The starting design is a 94-residue helical minibinder, modelled against a NUMOD4 motif-containing HNH endonuclease from Enterobacterales.

Target: MIEVWVDIEGIPFYQVSNKGNFRSITREVTVTSTRQRPYKKIINGTSVKPFKCKSTGYLQIKVYGKKYSAHRIVAKAFCTGFCDGLVVNHKNGRRDDNRADNLEWVSHSENSKHGYKQNGRIPISLGKFSGDHPASKAVILLT

Starting design: MSRREARRQFRRLRRALRRLSRDPRYSRETRKAARLIVRAARAYRREKAGDGGASVRDFIRETRSGSQSEFLKSSLSLLLENPDIAREIRAILQ

The binder's second helix lies along the target's N-terminal residues and reaches target Lys76 and Phe78. A loop and the start of the fourth helix also meet the N-terminus, with binder Phe71 resting against target Val4, Asn18 and Phe78. All structures and outcomes here are computed predictions, and no binding has been measured. Each variant mutates the working design, the best binder so far, and is compared with it.

What happens with asparagine in place of Glu29, a second-helix residue with no stable target contact? The variant underperforms in silico. Asn29 only grazes target Gly81, so the contacts do not explain the result, though asparagine's weaker preference for helices may contribute.

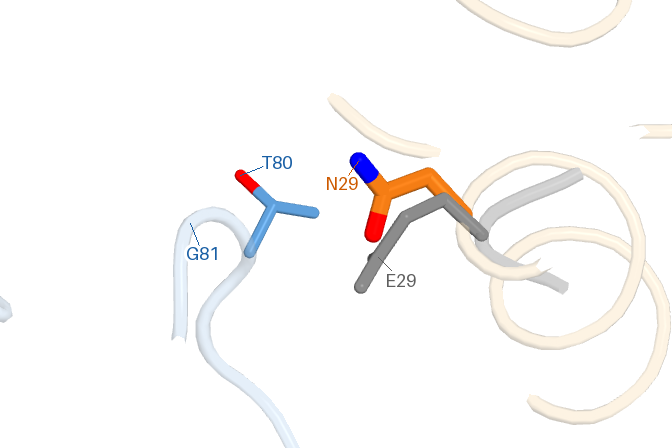
Asparagine in place of Glu29 near target Thr80 and Gly81, with the old side chain gray, the new one orange and target residues blue. Here and below, any dashes link polar atoms that lie close in one sampled model; the description keeps to bonds found in a majority of the models.

How does the design fare with proline in place of Lys32, which hydrogen-bonds to the backbone of target Lys76? It underperforms badly, with no reliable placement on the target. Proline cannot supply that bond and probably distorts the second helix.

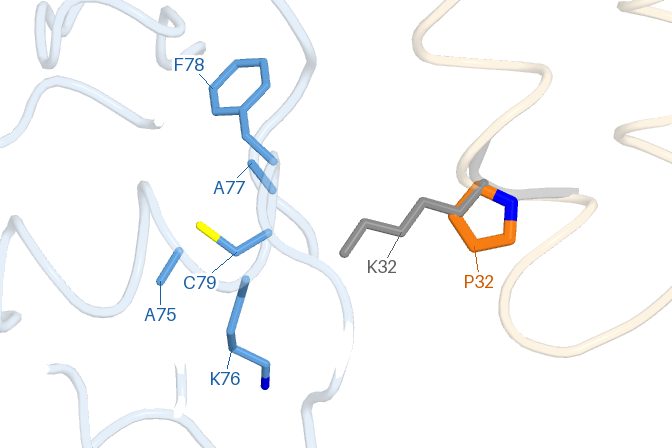
Proline in place of Lys32, overlaid on the earlier pose near target Lys76 and Phe78.

What about isoleucine in place of Leu36, which packs against target Phe78 from the second helix? This variant underperforms by a wide margin. Ile36 merely brushes target Val4 and Ala77; binder Glu47 leaves target Ile2, while Ser69 gains a hydrogen bond to target Asp101. Isoleucine branches closer to the backbone and apparently cannot reach the ring as leucine does.

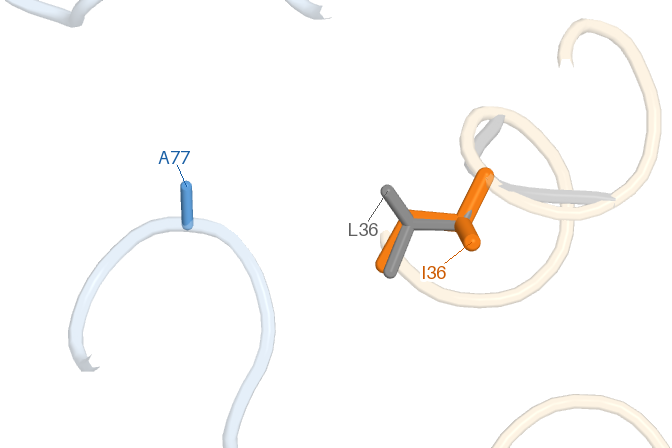
Isoleucine in place of Leu36 near target Ala77, with the old binder overlaid on the new pose.

What follows from serine in place of Glu29, lysine in place of Arg39, lysine in place of Gln68 and arginine in place of Phe71? Arg39 bonds to the target's Trp5 backbone, packs against its Val6 and forms a salt bridge with its Asp7. Gln68 holds target Ile2, Phe71 sits by target Phe78, and Glu29 is free. The variant underperforms severely and finds no convincing pose. A charge in Phe71's largely nonpolar site is one suspect, but no mutation is isolated.

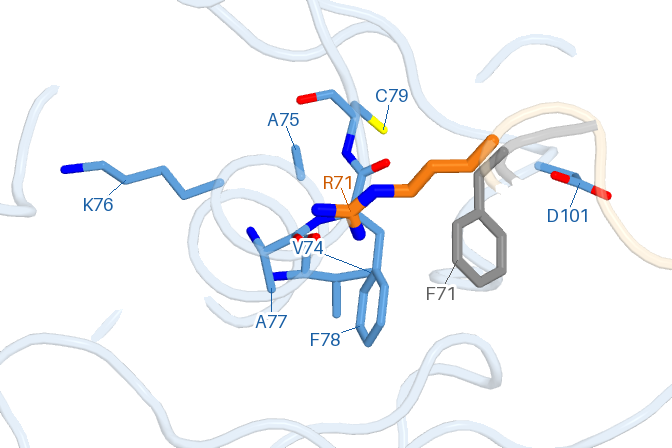
Arginine in place of Phe71, overlaid on the earlier pose near target Phe78 and Asp101.

What is the effect of tryptophan in place of Gln68, the loop residue that packs against target Ile2 and hydrogen-bonds to its backbone? The design underperforms. Trp68 keeps the packing without the bond, the binder shifts, and its Leu72 loses target Ile2. The large ring may crowd this corner.

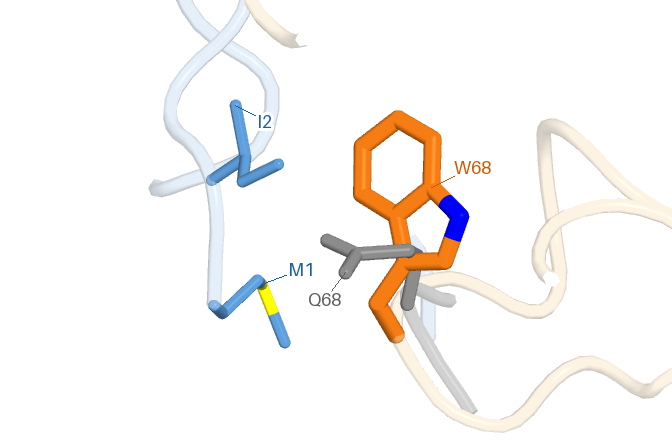
Tryptophan in place of Gln68 beside target Met1 and Ile2.

How does isoleucine in place of Leu36, the partner of target Phe78, fare together with glycine in place of Glu70, which lies against target Asp101? The pair underperforms, though less than Ile36 alone. Ile36 again misses Phe78, and the shifted binder loses packing at target Val6 and Ile2. Gly70 keeps the backbone hydrogen bond to Asp101, and removing a negative charge beside that aspartate may soften the loss.

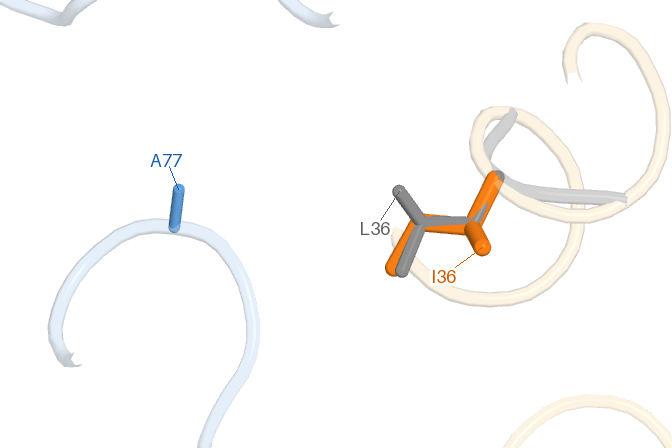
Isoleucine in place of Leu36 near target Ala77, with the old binder laid onto the new pose.

What does phenylalanine do in place of Arg39, which meets target Trp5, Val6 and Asp7? It underperforms heavily. Phe39 retains only the Val6 packing, and the pose moves. The polar bonds are gone, but the trouble may lie more in fitting a broad, rigid ring against this strand.

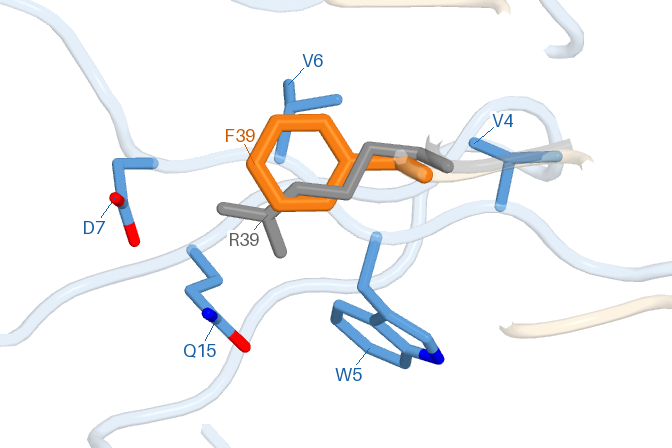
Phenylalanine in place of Arg39 beside target Trp5, Val6 and Asp7.

What comes of glutamine in place of Leu36, glutamate in place of Gln68, alanine in place of Ser69 and arginine in place of Phe71? The originals touch target Phe78, Ile2, Met1 and Phe78 again, respectively. The variant underperforms sharply, and its placement is uncertain. Both partners of Phe78 become polar, a plausible cause that cannot be separated from the loop mutations.

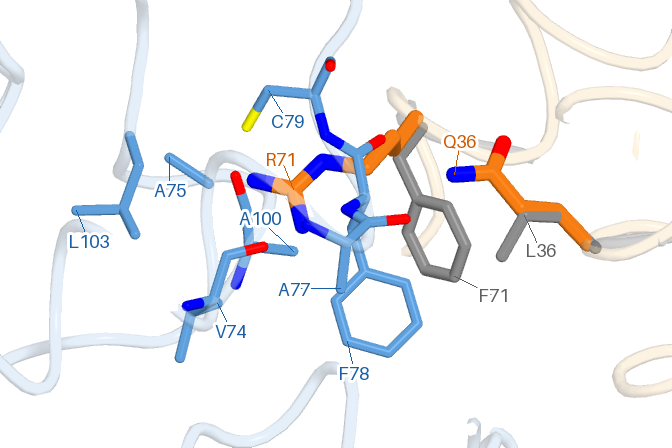
Arginine in place of Phe71 and glutamine in place of Leu36, overlaid on the earlier pose around target Phe78.

What about threonine in place of Lys32, glutamate in place of Ala40, aspartate in place of Ser69 and leucine in place of Glu70? Lys32 bonds to target Lys76, Ala40 skims target Ile2 and Val4, Ser69 meets target Met1, and Glu70 meets target Asp101. This combination underperforms greatly, with no dependable pose. A shortened side chain at 32 or new acids near target Val4 and Asp101 could each be responsible.

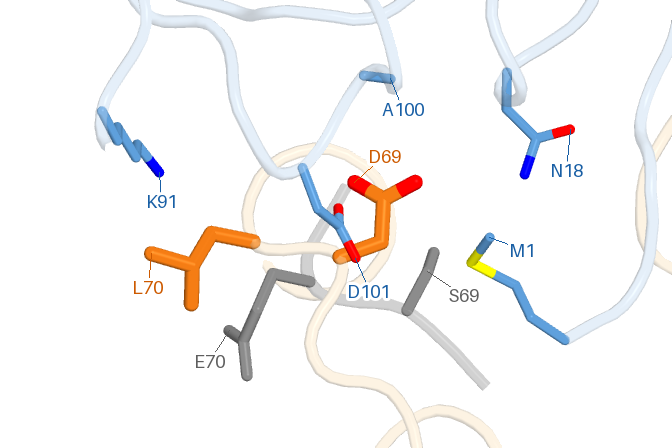
Leucine in place of Glu70 and aspartate in place of Ser69, overlaid on the earlier pose near target Met1 and Asp101.

What happens with isoleucine in place of Leu78, a fourth-helix residue without a lasting target contact? The variant outperforms in silico and becomes the working design. Ile78 lightly touches target Thr80, too little to explain the gain.

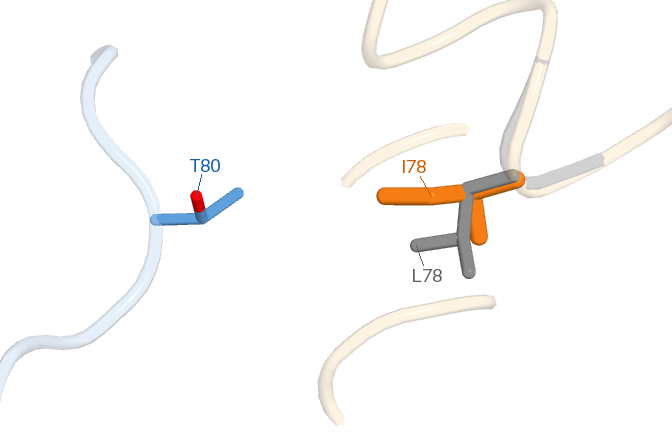
Isoleucine in place of Leu78 near target Thr80, with the old binder overlaid on the new pose.

How does the design respond to alanine in place of Arg39, the partner of target Trp5, Val6 and Asp7, plus arginine in place of Ser74, which has no regular contact? It outperforms, and both mutations are carried forward. Ala39 skims target Val4 through Val6, and Arg74 brushes target Thr80. Binder Phe71 adds target Ala100, while Tyr44 loses target Ile2. Neither mutation earns sole credit, but the salt bridge is evidently dispensable.

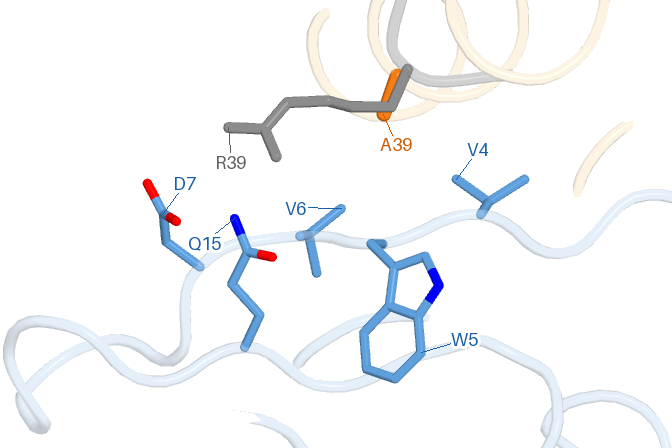
Alanine in place of Arg39 beside target Val4, Trp5, Val6 and Asp7.

What results from phenylalanine in place of Arg28, glutamate in place of Leu36, methionine in place of Gln68 and valine in place of Ser69? Arg28 and Gln68 bond to the target backbone at Thr143 and Ile2, Leu36 meets target Phe78, and Ser69 grazes target Met1 and Asp101. The variant underperforms drastically and has no trustworthy pose. A charge against Phe78 may combine with the loss of hydrogen-bonding side chains.

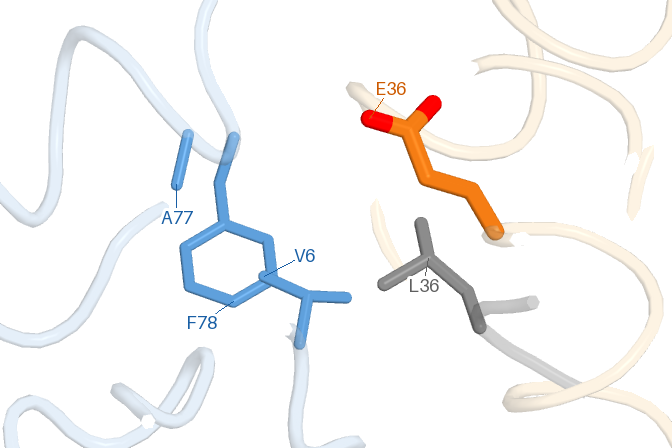
Glutamate in place of Leu36 near target Val6, Ala77 and Phe78.

What if the binder carries glutamate in place of both Gln68 and Ser69, glutamine in place of Glu70 and leucine in place of Phe71? This stretch spans target Met1, Ile2 and Asp101, with Phe71 against target Val4, Asn18, Phe78 and Ala100. The design underperforms by far. In a shifted pose, Glu69 packs against Met1, but Glu68 loses Ile2, the backbone bonds to Asp101 disappear, and Leu71 keeps only Phe78. Leucine may underfill the site, and the new acids may repel Asp101.

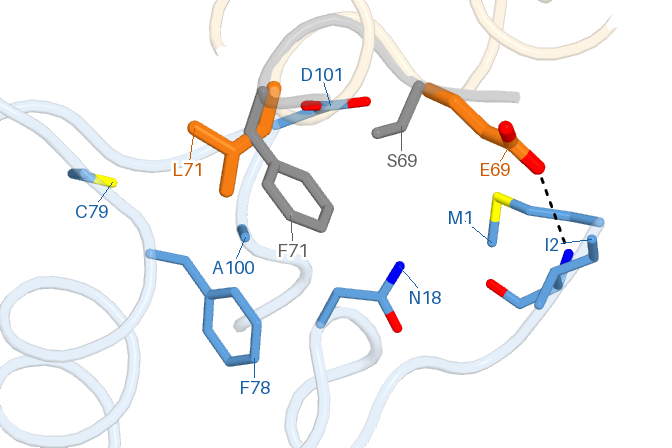
Leucine in place of Phe71 and glutamate in place of Ser69 near target Met1, Phe78 and Asp101.

What about arginine in place of Leu36, glutamine in place of Glu47, aspartate in place of Ser69 and glycine in place of Glu70? Leu36 meets target Phe78, Glu47 and Ser69 skim the target's N-terminus, and Glu70 bonds to target Asp101. The variant underperforms steeply, without a settled pose. Losing leucine is a likely contributor, though it is not isolated here.

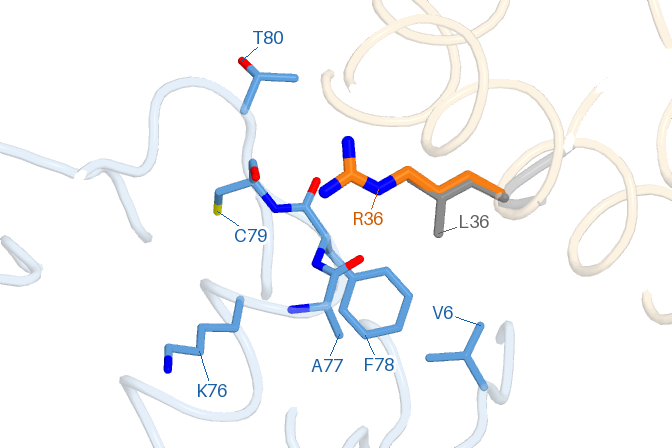
Arginine in place of Leu36, overlaid on the earlier pose near target Ala77 and Phe78.

How does glutamate fare alone in place of Ala40, which lightly touches target Ile2 and Val4? It underperforms badly, leaving no credible placement. This close, nonpolar spot probably has neither room nor a partner for a charged side chain.

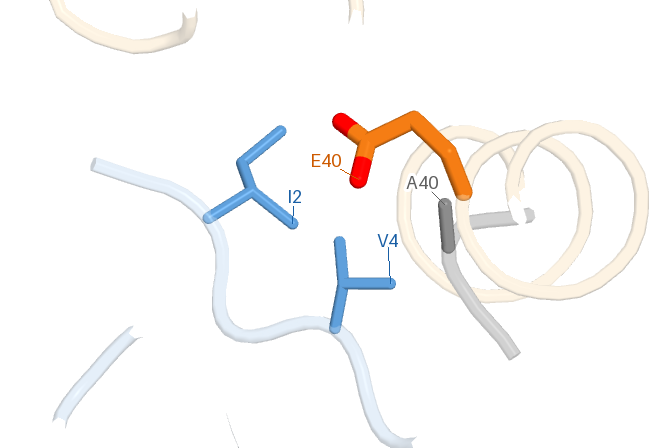
Glutamate in place of Ala40 beside target Ile2 and Val4.

What follows from leucine in place of Ala39, glycine in place of Ala40, alanine in place of Arg64 and threonine in place of Ser69? Arg64, in the third helix, has no stable contact, and the others graze the target's N-terminal stretch. The variant outperforms and becomes the working design. Leu39 packs against target Val6 and Thr69 against target Met1, while Gly40 still skims target Ile2 and Val4, and Ala64 brushes target Ala138. As the pose shifts, binder Arg74 reaches target Phe129 and Glu70 packs against target Asp101, although Gln68 loses its hydrogen bond and Phe71 leaves target Ala100. Closer nonpolar packing may explain the shared gain.

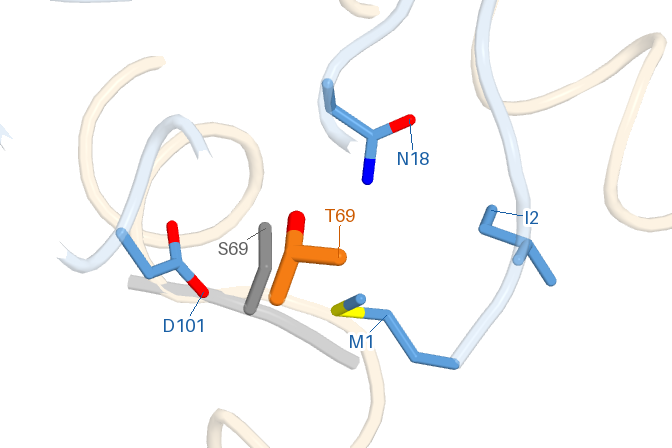
Threonine in place of Ser69 near target Met1 and Asp101, with the old binder overlaid on the new pose.

What happens with glutamine in place of Glu29, glutamate in place of Leu36, valine in place of Ile60 and alanine in place of Gln68? Glu29 brushes target Thr80 and Gly81, and the others pack against target Phe78, Leu142 and Ile2, respectively. The design underperforms severely, with no reliable pose. A charge at 36 and shorter side chains at 60 and 68 probably erode several patches together.

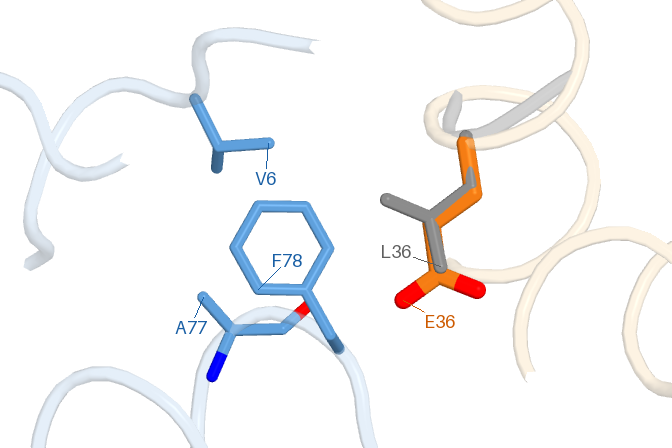
Glutamate in place of Leu36, overlaid on the earlier pose near target Val6 and Phe78.

What does arginine do in place of Lys73, a fourth-helix residue with no consistent contact? The variant performs about equally and is not kept. Arg73 packs against target Pro134 while binder Arg74 loses target Phe129, perhaps an even trade.

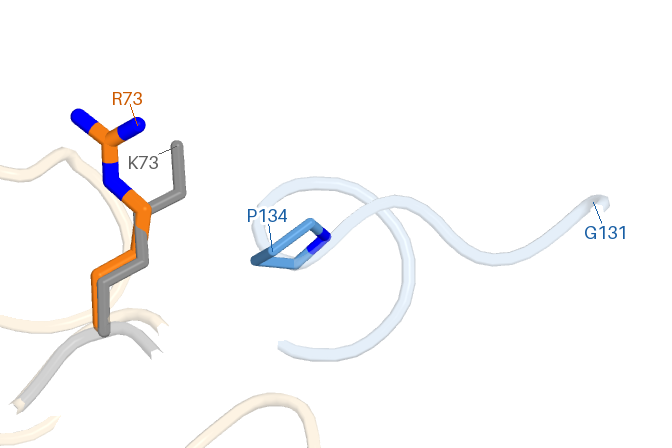
Arginine in place of Lys73 near target Gly131 and Pro134.

What about threonine in place of Ser2, a loop residue clear of the target, with alanine in place of Leu39, which packs against target Val6? The result is essentially a tie, and the working design stays. Thr2 remains free and Ala39 only skims the strand. Binder Ala43 gains target Val4 and Glu81 gains target Pro134, while Glu70 and Leu72 lose packing. Leucine at 39 therefore seems optional.

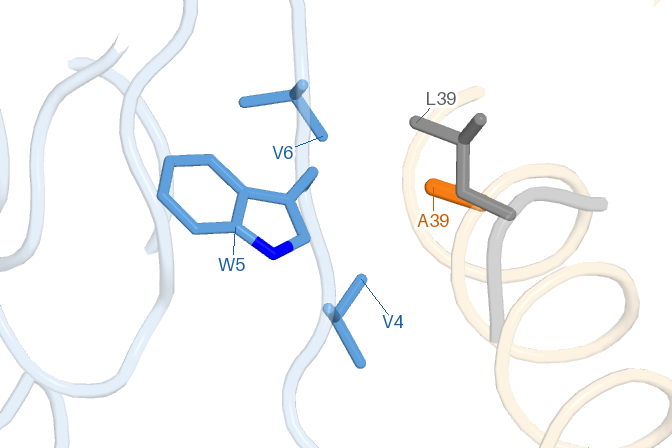
Alanine in place of Leu39 beside target Val4, Trp5 and Val6.

The best design overall carries Leu39, Gly40, Ala64, Thr69, Arg74 and Ile78. It far outperforms the start in silico, and its interface is predicted with confidence.

Final design: MSRREARRQFRRLRRALRRLSRDPRYSRETRKAARLIVLGARAYRREKAGDGGASVRDFIRETASGSQTEFLKRSLSILLENPDIAREIRAILQ

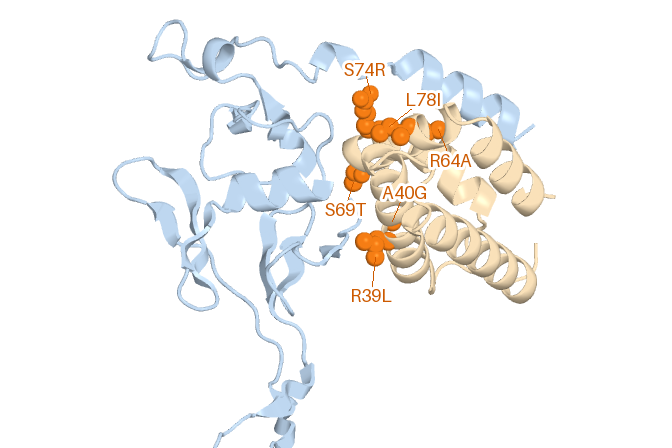
The final complex, with the target pale blue, the binder pale orange and side chains that differ from the start as orange spheres.

The predictions favor a nonpolar core around target Phe78, made by leucine at binder position 36 and phenylalanine at 71. Even isoleucine falls short at 36, while replacements at 71 were tried only in combinations. Beside this core, binder Lys32 bonds to the target backbone at Lys76 and Cys79, and the backbone of positions 70 and 71 bonds to target Asp101.

Along the target's N-terminus, the models favor alanine or leucine at binder position 39, a tiny residue at 40, and Glu47, Gln68, Thr69 and Leu72 against target Met1 and Ile2. Binder Arg74 reaches target Thr80 and Phe129. The final model also sets binder Arg57, Ile60, Arg61, Leu80, Ile89, Arg90 and Leu93 against the target's C-terminal helix, chiefly Leu141 and Leu142, although none was tested alone. The predictions argue against proline at 32, bulky rings at 39 or 68, glutamate at 40, and polar or charged replacements facing target Phe78.